The most distinctive residue of this site was a loop phenylalanine, set between a methionine and an alanine, with more aromatic side chains to one side and a polar patch to the other. The target was a BspA family leucine-rich repeat surface protein from Vibrio, possibly just one domain of it. Everything here, structures and outcomes alike, came from prediction rather than experiment.

Target sequence: ISAWNMSNAQTVMNMFAGARKFNQNISAWNMSNVNHFGNMFQETLAFNQDISGWDMSSGQNFSGMFQNAYAFNQDISAWNVSSGIYFNNMFKAANAFNQDISSWDVAAAASWYDFNFASSLASENIPAKFR

Starting minibinder, 94 residues: KIKVKVYKDKDKNGKERVVIIINFGSPDVTLTIYTEDGKLTITLRDGDDVTTVTNELIKDPEKDEYLVIIDINGKITREREPKDDVKFILKFIN

The predicted pose of the binder on its target:
Amino acid sequence: ISAWNMSNAQTVMNMFAGARKFNQNISAWNMSNVNHFGNMFQETLAFNQDISGWDMSSGQNFSGMFQNAYAFNQDISAWNVSSGIYFNNMFKAANAFNQDISSWDVAAAASWYDFNFASSLASENIPAKFR
Amino acid sequence: KIKVKVYKDKDKNGKERVVIIINFGSPDVTLTIYTEDGKLTITLRDGDDVTTVTNELIKDPEKDEYLVIIDINGKITREREPKDDVKFILKFIN
């Protein structure tokens, strides 16, 4: 189980980027030590597994995590993203996602350009800081 | 049932590297993570569908940041990242 953390879970950056058919159940993965989620599901066309139970509290970089993710629409409003610094493009062109994440604690965020640009994610559903 | 193997081998030039293989069970879905030619390579095999992502990190000569060249099945994008955001990838490559 601990081998899962890939050297203290330093990064899953680009892990499934471009994986158009990928939709395996990874809900049980231990993400509590991961700092960098950048582009993890970028351009995934089928991925829509329930990852709402992931511990995101160590996450610092979420840039592009669901950019061009065409199927993902799970309720991740309970994610603790309070350590997040980079949110750029996180839901850019995310064509299915429209869950209410307006309550996310994003006080530490330093950048969020194009956070929901060209996406299904409505402005009332994003944190006020990013509007 | 997800199974993970981690081991070391040598690349074509004899350089030691770490290889991580994640098998998602039945059917044949396998994620392989390794270094090759100084780049971090991630290959997902899902039946006949293969997705390969490479990450090449080029140090900015003047700033404490890196140009990250990302190749997804031949589609290349470029991002600039502070050193702290890619330090974990640097450790894996080096």

That phenylalanine was target F16. Substitutions always refer to the binder, and each mutant was built on the current lead, initially the starting design.

## Mutant 1: V4F and N55L

V4F with N55L left a much weaker predicted binder. V4, on strand 1, had packed against target W4, while N55, on strand 5, had hydrogen-bonded to target N14. Leucine cannot make that bond, and phenylalanine needs more room than valine. Either might have mattered, but the mutant had no reliable pose to inspect.

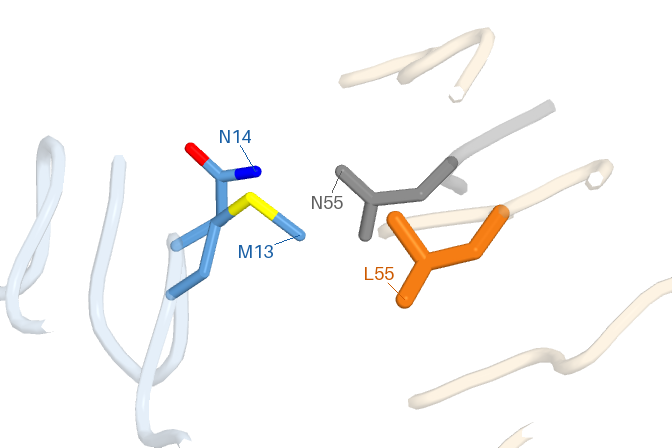
N55L beside target M13 and N14, with the old side chain in gray, the new one in orange and target residues in blue. These views use one predicted model apiece and draw its polar contacts as dashes; some don't hold up in repeat predictions, and the text doesn't count them.

## Mutant 2: V53L and F88L

V53L and F88L together sharply weakened predicted binding. V53, on strand 5, had only grazed target N14 and A17, and F88, on the helix, had rested against target T11. Both positions stayed hydrophobic, so a change of shape seemed the likelier problem, though the docking was too uncertain to say where.

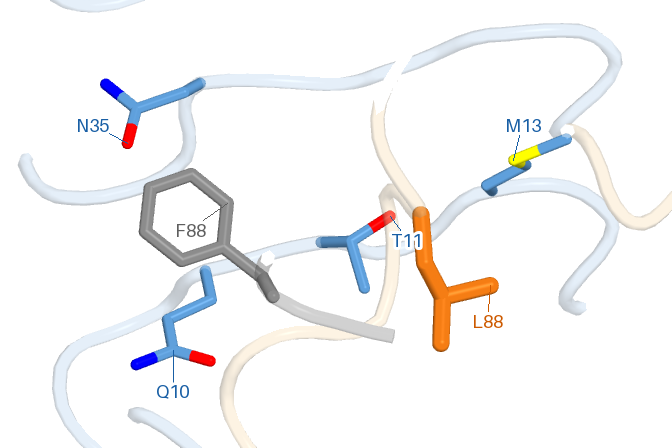
F88L, laid onto the earlier design's pose, near target Q10, T11, M13 and N35.

## Mutant 3: F24L and N55Y

When F24L and N55Y were introduced, modelled binding fell steeply, and no convincing complex formed. F24 had reached from a binder loop into a cluster of target F16, F22, Q24, I26 and W29, which leucine would probably fill less well. Tyrosine, meanwhile, put a bulky ring where a small amide had bonded to target N14.

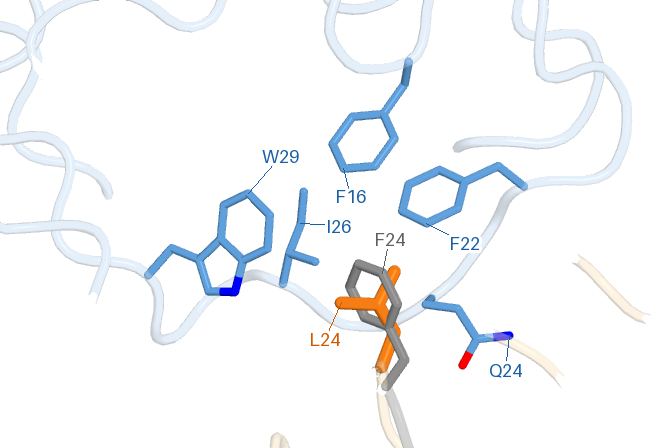
F24L among target F16, F22, Q24, I26 and W29.

## Mutant 4: I33M and I70F

I33M plus I70F left the binder weaker in the prediction. I33, on strand 3, had brushed target M15, and I70, on strand 6, had packed on target N14. Trading branched side chains for a flexible chain and a ring may have spoiled the sheet's fit, but no dependable pose emerged to show it.

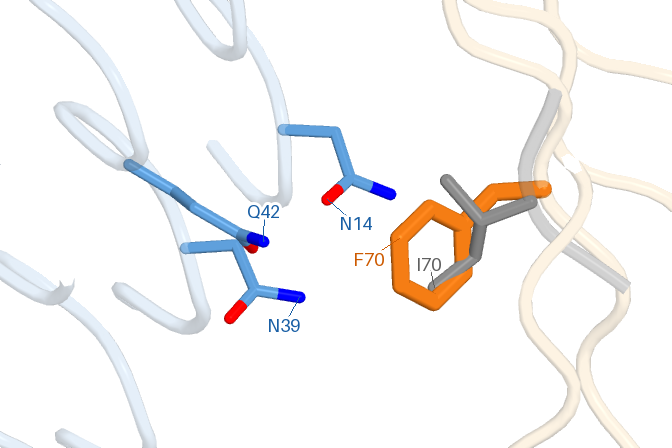
I70F near target N14, N39 and Q42.

## Mutant 5: E81V and K91A

E81V with K91A had essentially no effect on predicted binding. E81, on strand 7, had made only glancing contact with target H36 and N61, which valine lost. Helix position 91 had no lasting contact either way. Binder E79 also lost its hydrogen bond to target N39, which was apparently dispensable here. The starting design remained the current lead.

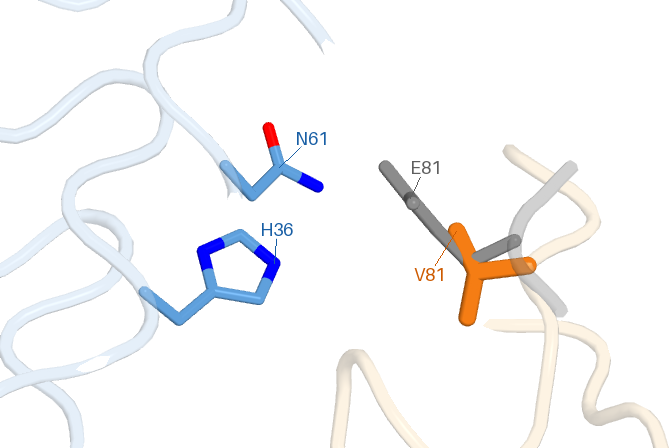
E81V near target H36 and N61.

## Mutant 6: F24L and D84K

With F24L and D84K introduced, computed binding was weakened. L24 still reached target F22 and W29 but gave up F16, Q24 and I26, consistent with leucine being too small for the cluster. On the helix, D84 had made no stable contact, and K84 just skimmed target Q60 and Y86. The lost packing was the likelier cause.

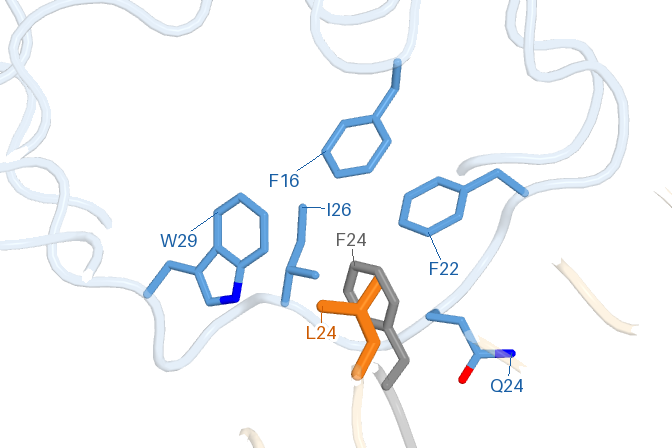
F24L with target F16, F22, Q24, I26 and W29.

## Mutant 7: I22F and D49W

I22F and D49W left a far weaker predicted binder, with no credible placement on the target. D49, on strand 5, had packed against target K21 and formed a salt bridge with it, which neutral tryptophan cannot do. I22, on strand 2, had no consistent target contact, but enlarging it could have disturbed the binder's own packing.

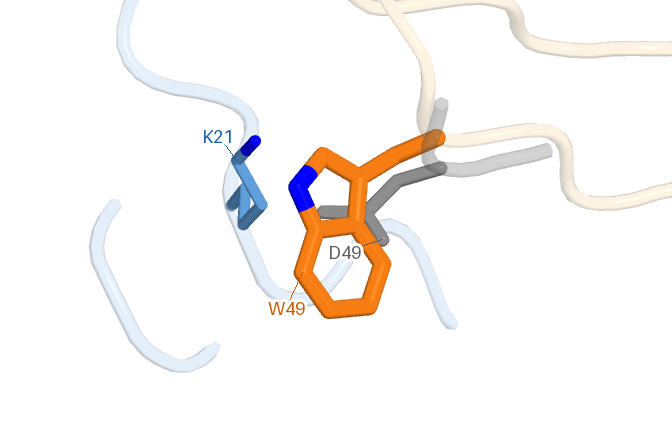
D49W, laid onto the earlier design's pose, beside target K21.

## Mutant 8: I22L and N55A

I22L with N55A greatly weakened predicted binding and left the pose unresolved. The change at 22 was conservative, whereas alanine removed the amide that had bonded to target N14. Leucine, tyrosine and alanine at 55 had now all accompanied large losses. That suggested the hydrogen bond mattered, although each came with a second substitution.

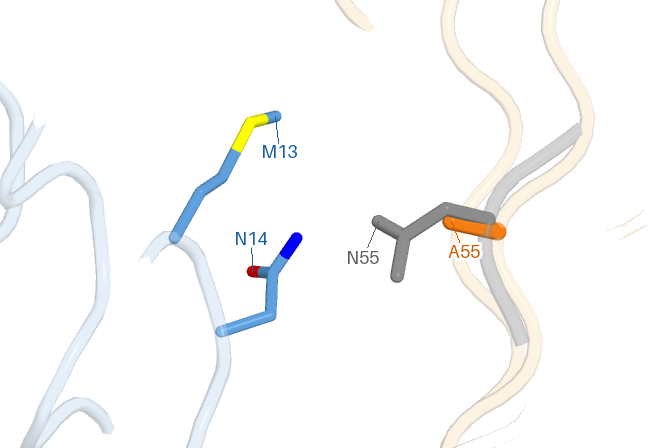
N55A, laid onto the earlier design's pose, near target M13 and N14.

## Mutant 9: V53Q and K75R

When V53Q and K75R went in, modelled binding dropped heavily. Arginine kept the positive charge with which K75, on strand 7, had paired with target E43. Glutamine was the bigger chemical departure, putting a longer polar chain where valine had lightly touched target N14 and A17. That made it the more plausible cause, but there was no trustworthy pose to check.

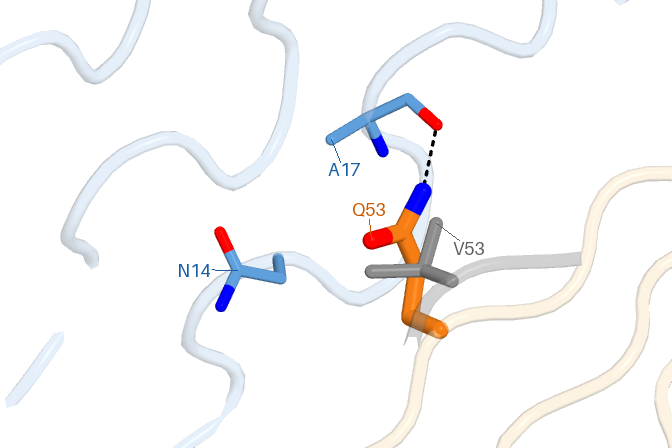
V53Q near target N14 and A17.

## Mutant 10: L31R and E79N

L31R plus E79N left the binder much weaker by prediction, and its position uncertain. L31, on strand 3, had packed on target M15 and F16, a greasy spot where burying a charge should be costly. E79N shortened the strand 7 partner of target N39, but mutant 5 had lost that bond harmlessly, so suspicion fell on the arginine.

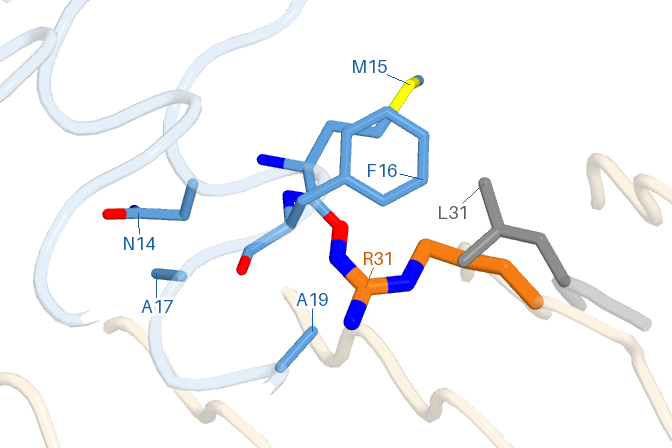
L31R near target N14, M15, F16, A17 and A19.

## Mutant 11: K75R and F88D

K75R with F88D improved predicted binding, and this mutant became the current lead. R75 preserved the salt bridge to target E43. Where F88 had packed on target T11, D88 packed on Q10 and hydrogen-bonded to its backbone. A carboxylate is a good partner for exposed loop backbone, which may explain the gain, though arginine could have contributed too.

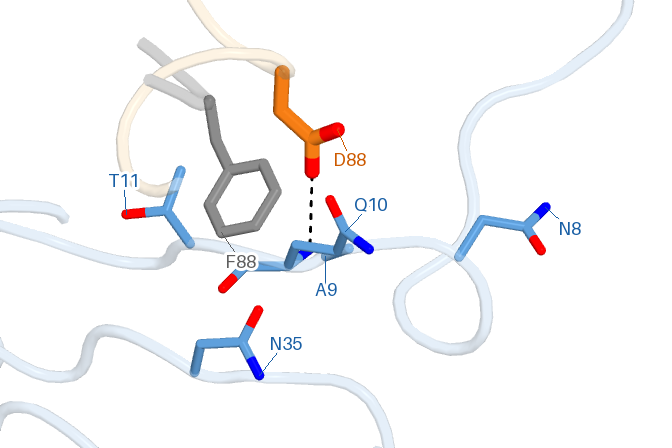
F88D near target N8, A9, Q10, T11 and N35.

## Mutant 12: D85A and I89L

Introducing D85A and I89L weakened computed binding severely. Both sat on the helix, where D85 had lightly touched target T11, H36 and Q60, and I89 had packed on T11 and M13. Alanine removed reach and leucine moved the branch point, perhaps unseating the helix, but the model found no firm arrangement to confirm this.

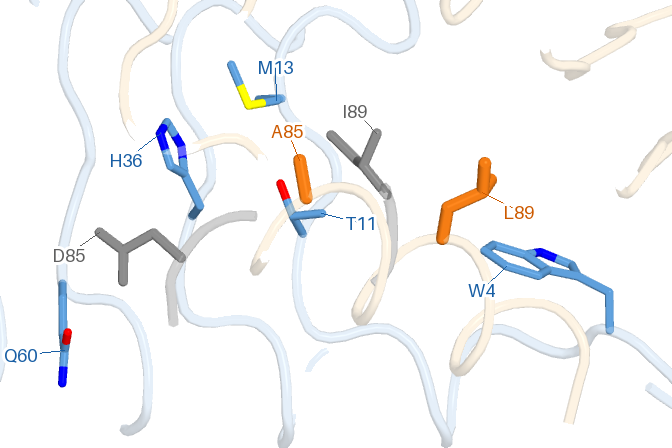
D85A and I89L, laid onto the earlier design's pose, near target W4, T11, M13, H36 and Q60.

## Mutant 13: V53L and I72M

V53L and I72M left a far weaker predicted binder that would not dock convincingly. I72, on strand 6, had packed on target A17, which V53 grazed along with N14. Every mutant that lengthened residue 53, whether polar or nonpolar, had fared badly. Space there may have been tight, though the substitution was never tested alone.

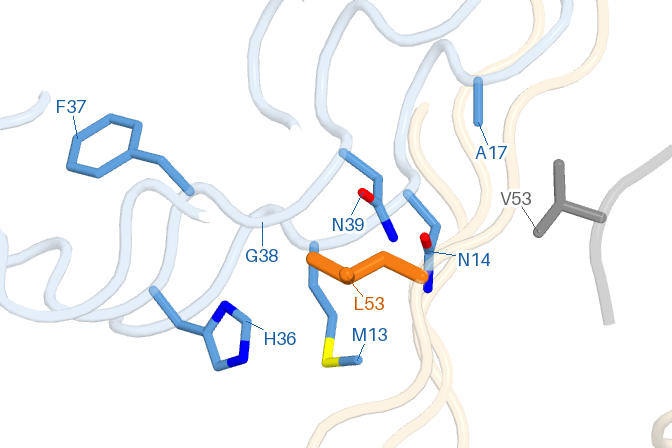
V53L, laid onto the earlier design's pose, near target M13, N14, A17, H36, F37, G38 and N39.

## Mutant 14: L44Y and D84K

L44Y with D84K improved predicted binding, and both were carried forward. L44, on strand 4, had packed on target A19 and F22, and tyrosine's broader ring kept these while adding F16. K84 hydrogen-bonded to target Q60, where the shorter aspartate had held nothing. Elsewhere, binder I33 gained packing on target W4, and binder F24 lost target I26. D84K had also appeared in mutant 6, which strengthened the case against F24L there.

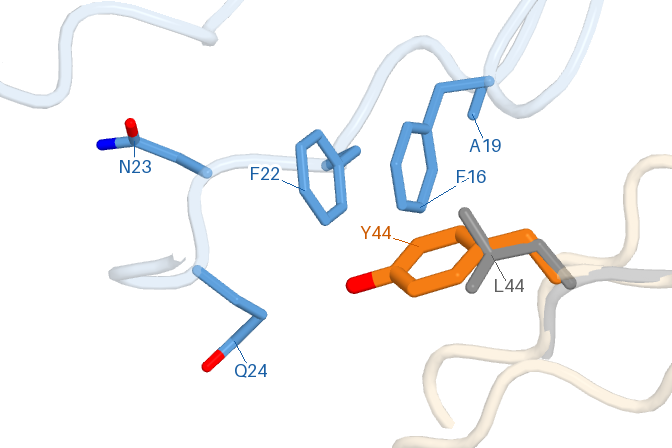
L44Y near target F16, A19, F22, N23 and Q24.

## Mutant 15: I70H and E81A

When I70H and E81A were introduced, modelled binding was weakened. H70 kept the packing on target N14, hydrogen-bonded to it and reached M13. In the current lead, however, E81 had packed on target M13 and H36 and hydrogen-bonded to H36, and alanine lost all of this.

Binder V4 and V6 replaced I33 against target W4, D88 gained a bond to the target T11 backbone, and E79 lost target N39. E81 may have mattered more than in mutant 5, when it was only loosely engaged, but histidine could also have been responsible.

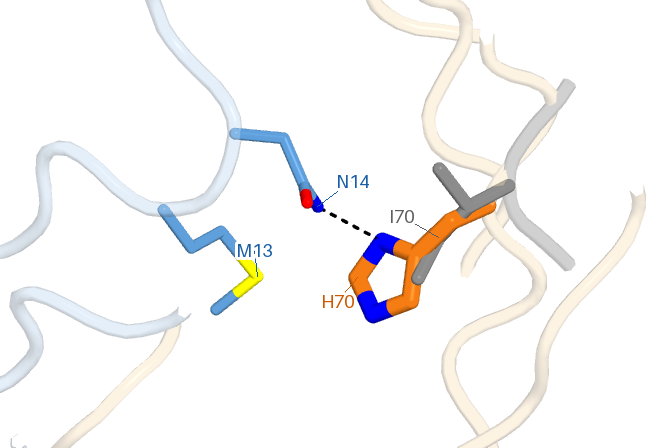
I70H beside target M13 and N14.

## Mutant 16: L31Y and I42V

L31Y plus I42V left the binder much weaker in the prediction. Y31 still packed on target M15 and F16 and even hydrogen-bonded to the M15 backbone, while V42, on strand 4, grazed M15 as isoleucine had. The losses lay elsewhere: binder I22, Y44 and I70 came off target W29, F16 and N14, respectively. The larger ring may have propped the surfaces apart.

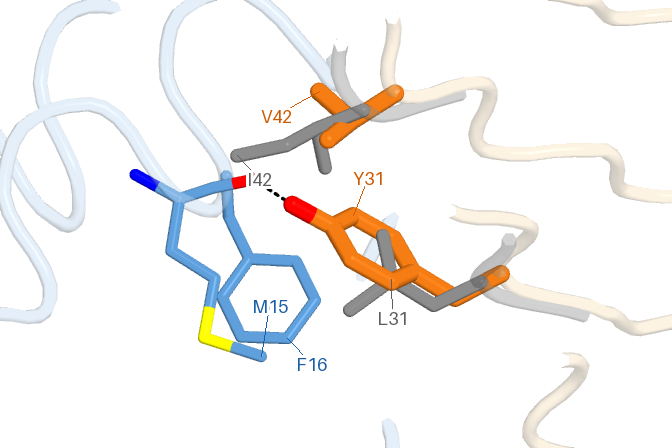
L31Y and I42V beside target M15 and F16.

## Mutant 17: T43E and D85F

T43E with D85F improved predicted binding, and both were kept. Binder position 43, on strand 4, made no regular target contact before or after. D85 had packed only on target H36, whereas F85 spread across N35, H36, Q60, N61 and Y86. Binder D88 also gained packing and a backbone hydrogen bond at target T11. Amides and aromatic rings offer flat faces to a phenyl ring, making D85F the likelier contributor, though it was not isolated.

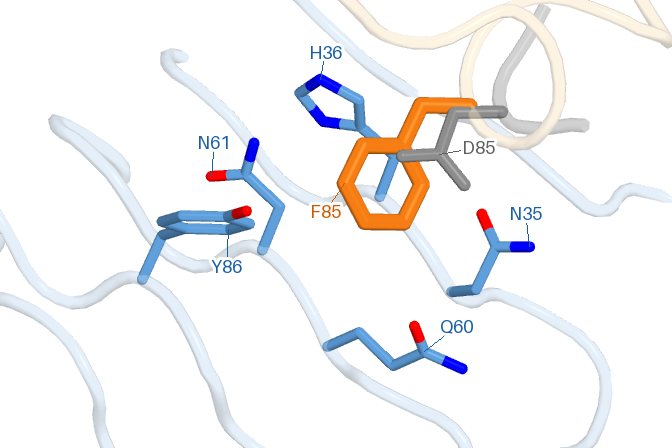
D85F among target N35, H36, Q60, N61 and Y86.

## What the predictions favored

Mutant 17 was the best design overall, with a confidently modelled interface and far better predicted binding than the start. It carried T43E, L44Y, K75R, D84K, D85F and F88D.

Final sequence: KIKVKVYKDKDKNGKERVVIIINFGSPDVTLTIYTEDGKLTIEYRDGDDVTTVTNELIKDPEKDEYLVIIDINGRITREREPKKFVKDILKFIN

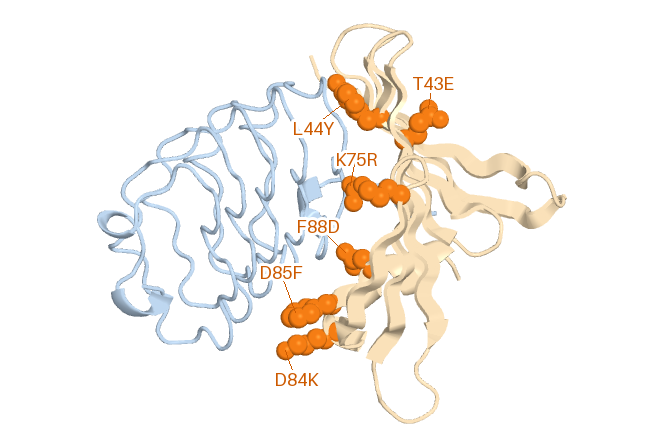
The final complex, with the target in pale blue, the binder in pale orange and side chains that differ from the start as orange spheres.

Since substitutions came in pairs, these preferences were inferences. Against target M15, F16, F22 and W29, the predictions favored phenylalanine at binder 24, tyrosine at 44 and leucine at 31. Binder V6, I20 and I22 covered target W4. Around target N14 and A17, they favored asparagine at 55 for its hydrogen bond, with compact, branched V53, I70 and I72.

Charges were complementary, with binder D46 and D49 by target K21, R75 opposite target E43, and E81 bonded to target H36. On the helix, the predictions favored lysine at 84 for target Q60, an aromatic ring at 85 for the H36 and Y86 patch, aspartate at 88 for the Q10 and T11 backbone, and isoleucine at 89 for T11 and M13.

They disfavored shrinking binder 24, putting charge or bulk at 31, lengthening 53, and replacing N55 or D49. An extra hydrogen bond did not rescue a mutant that lost packing elsewhere.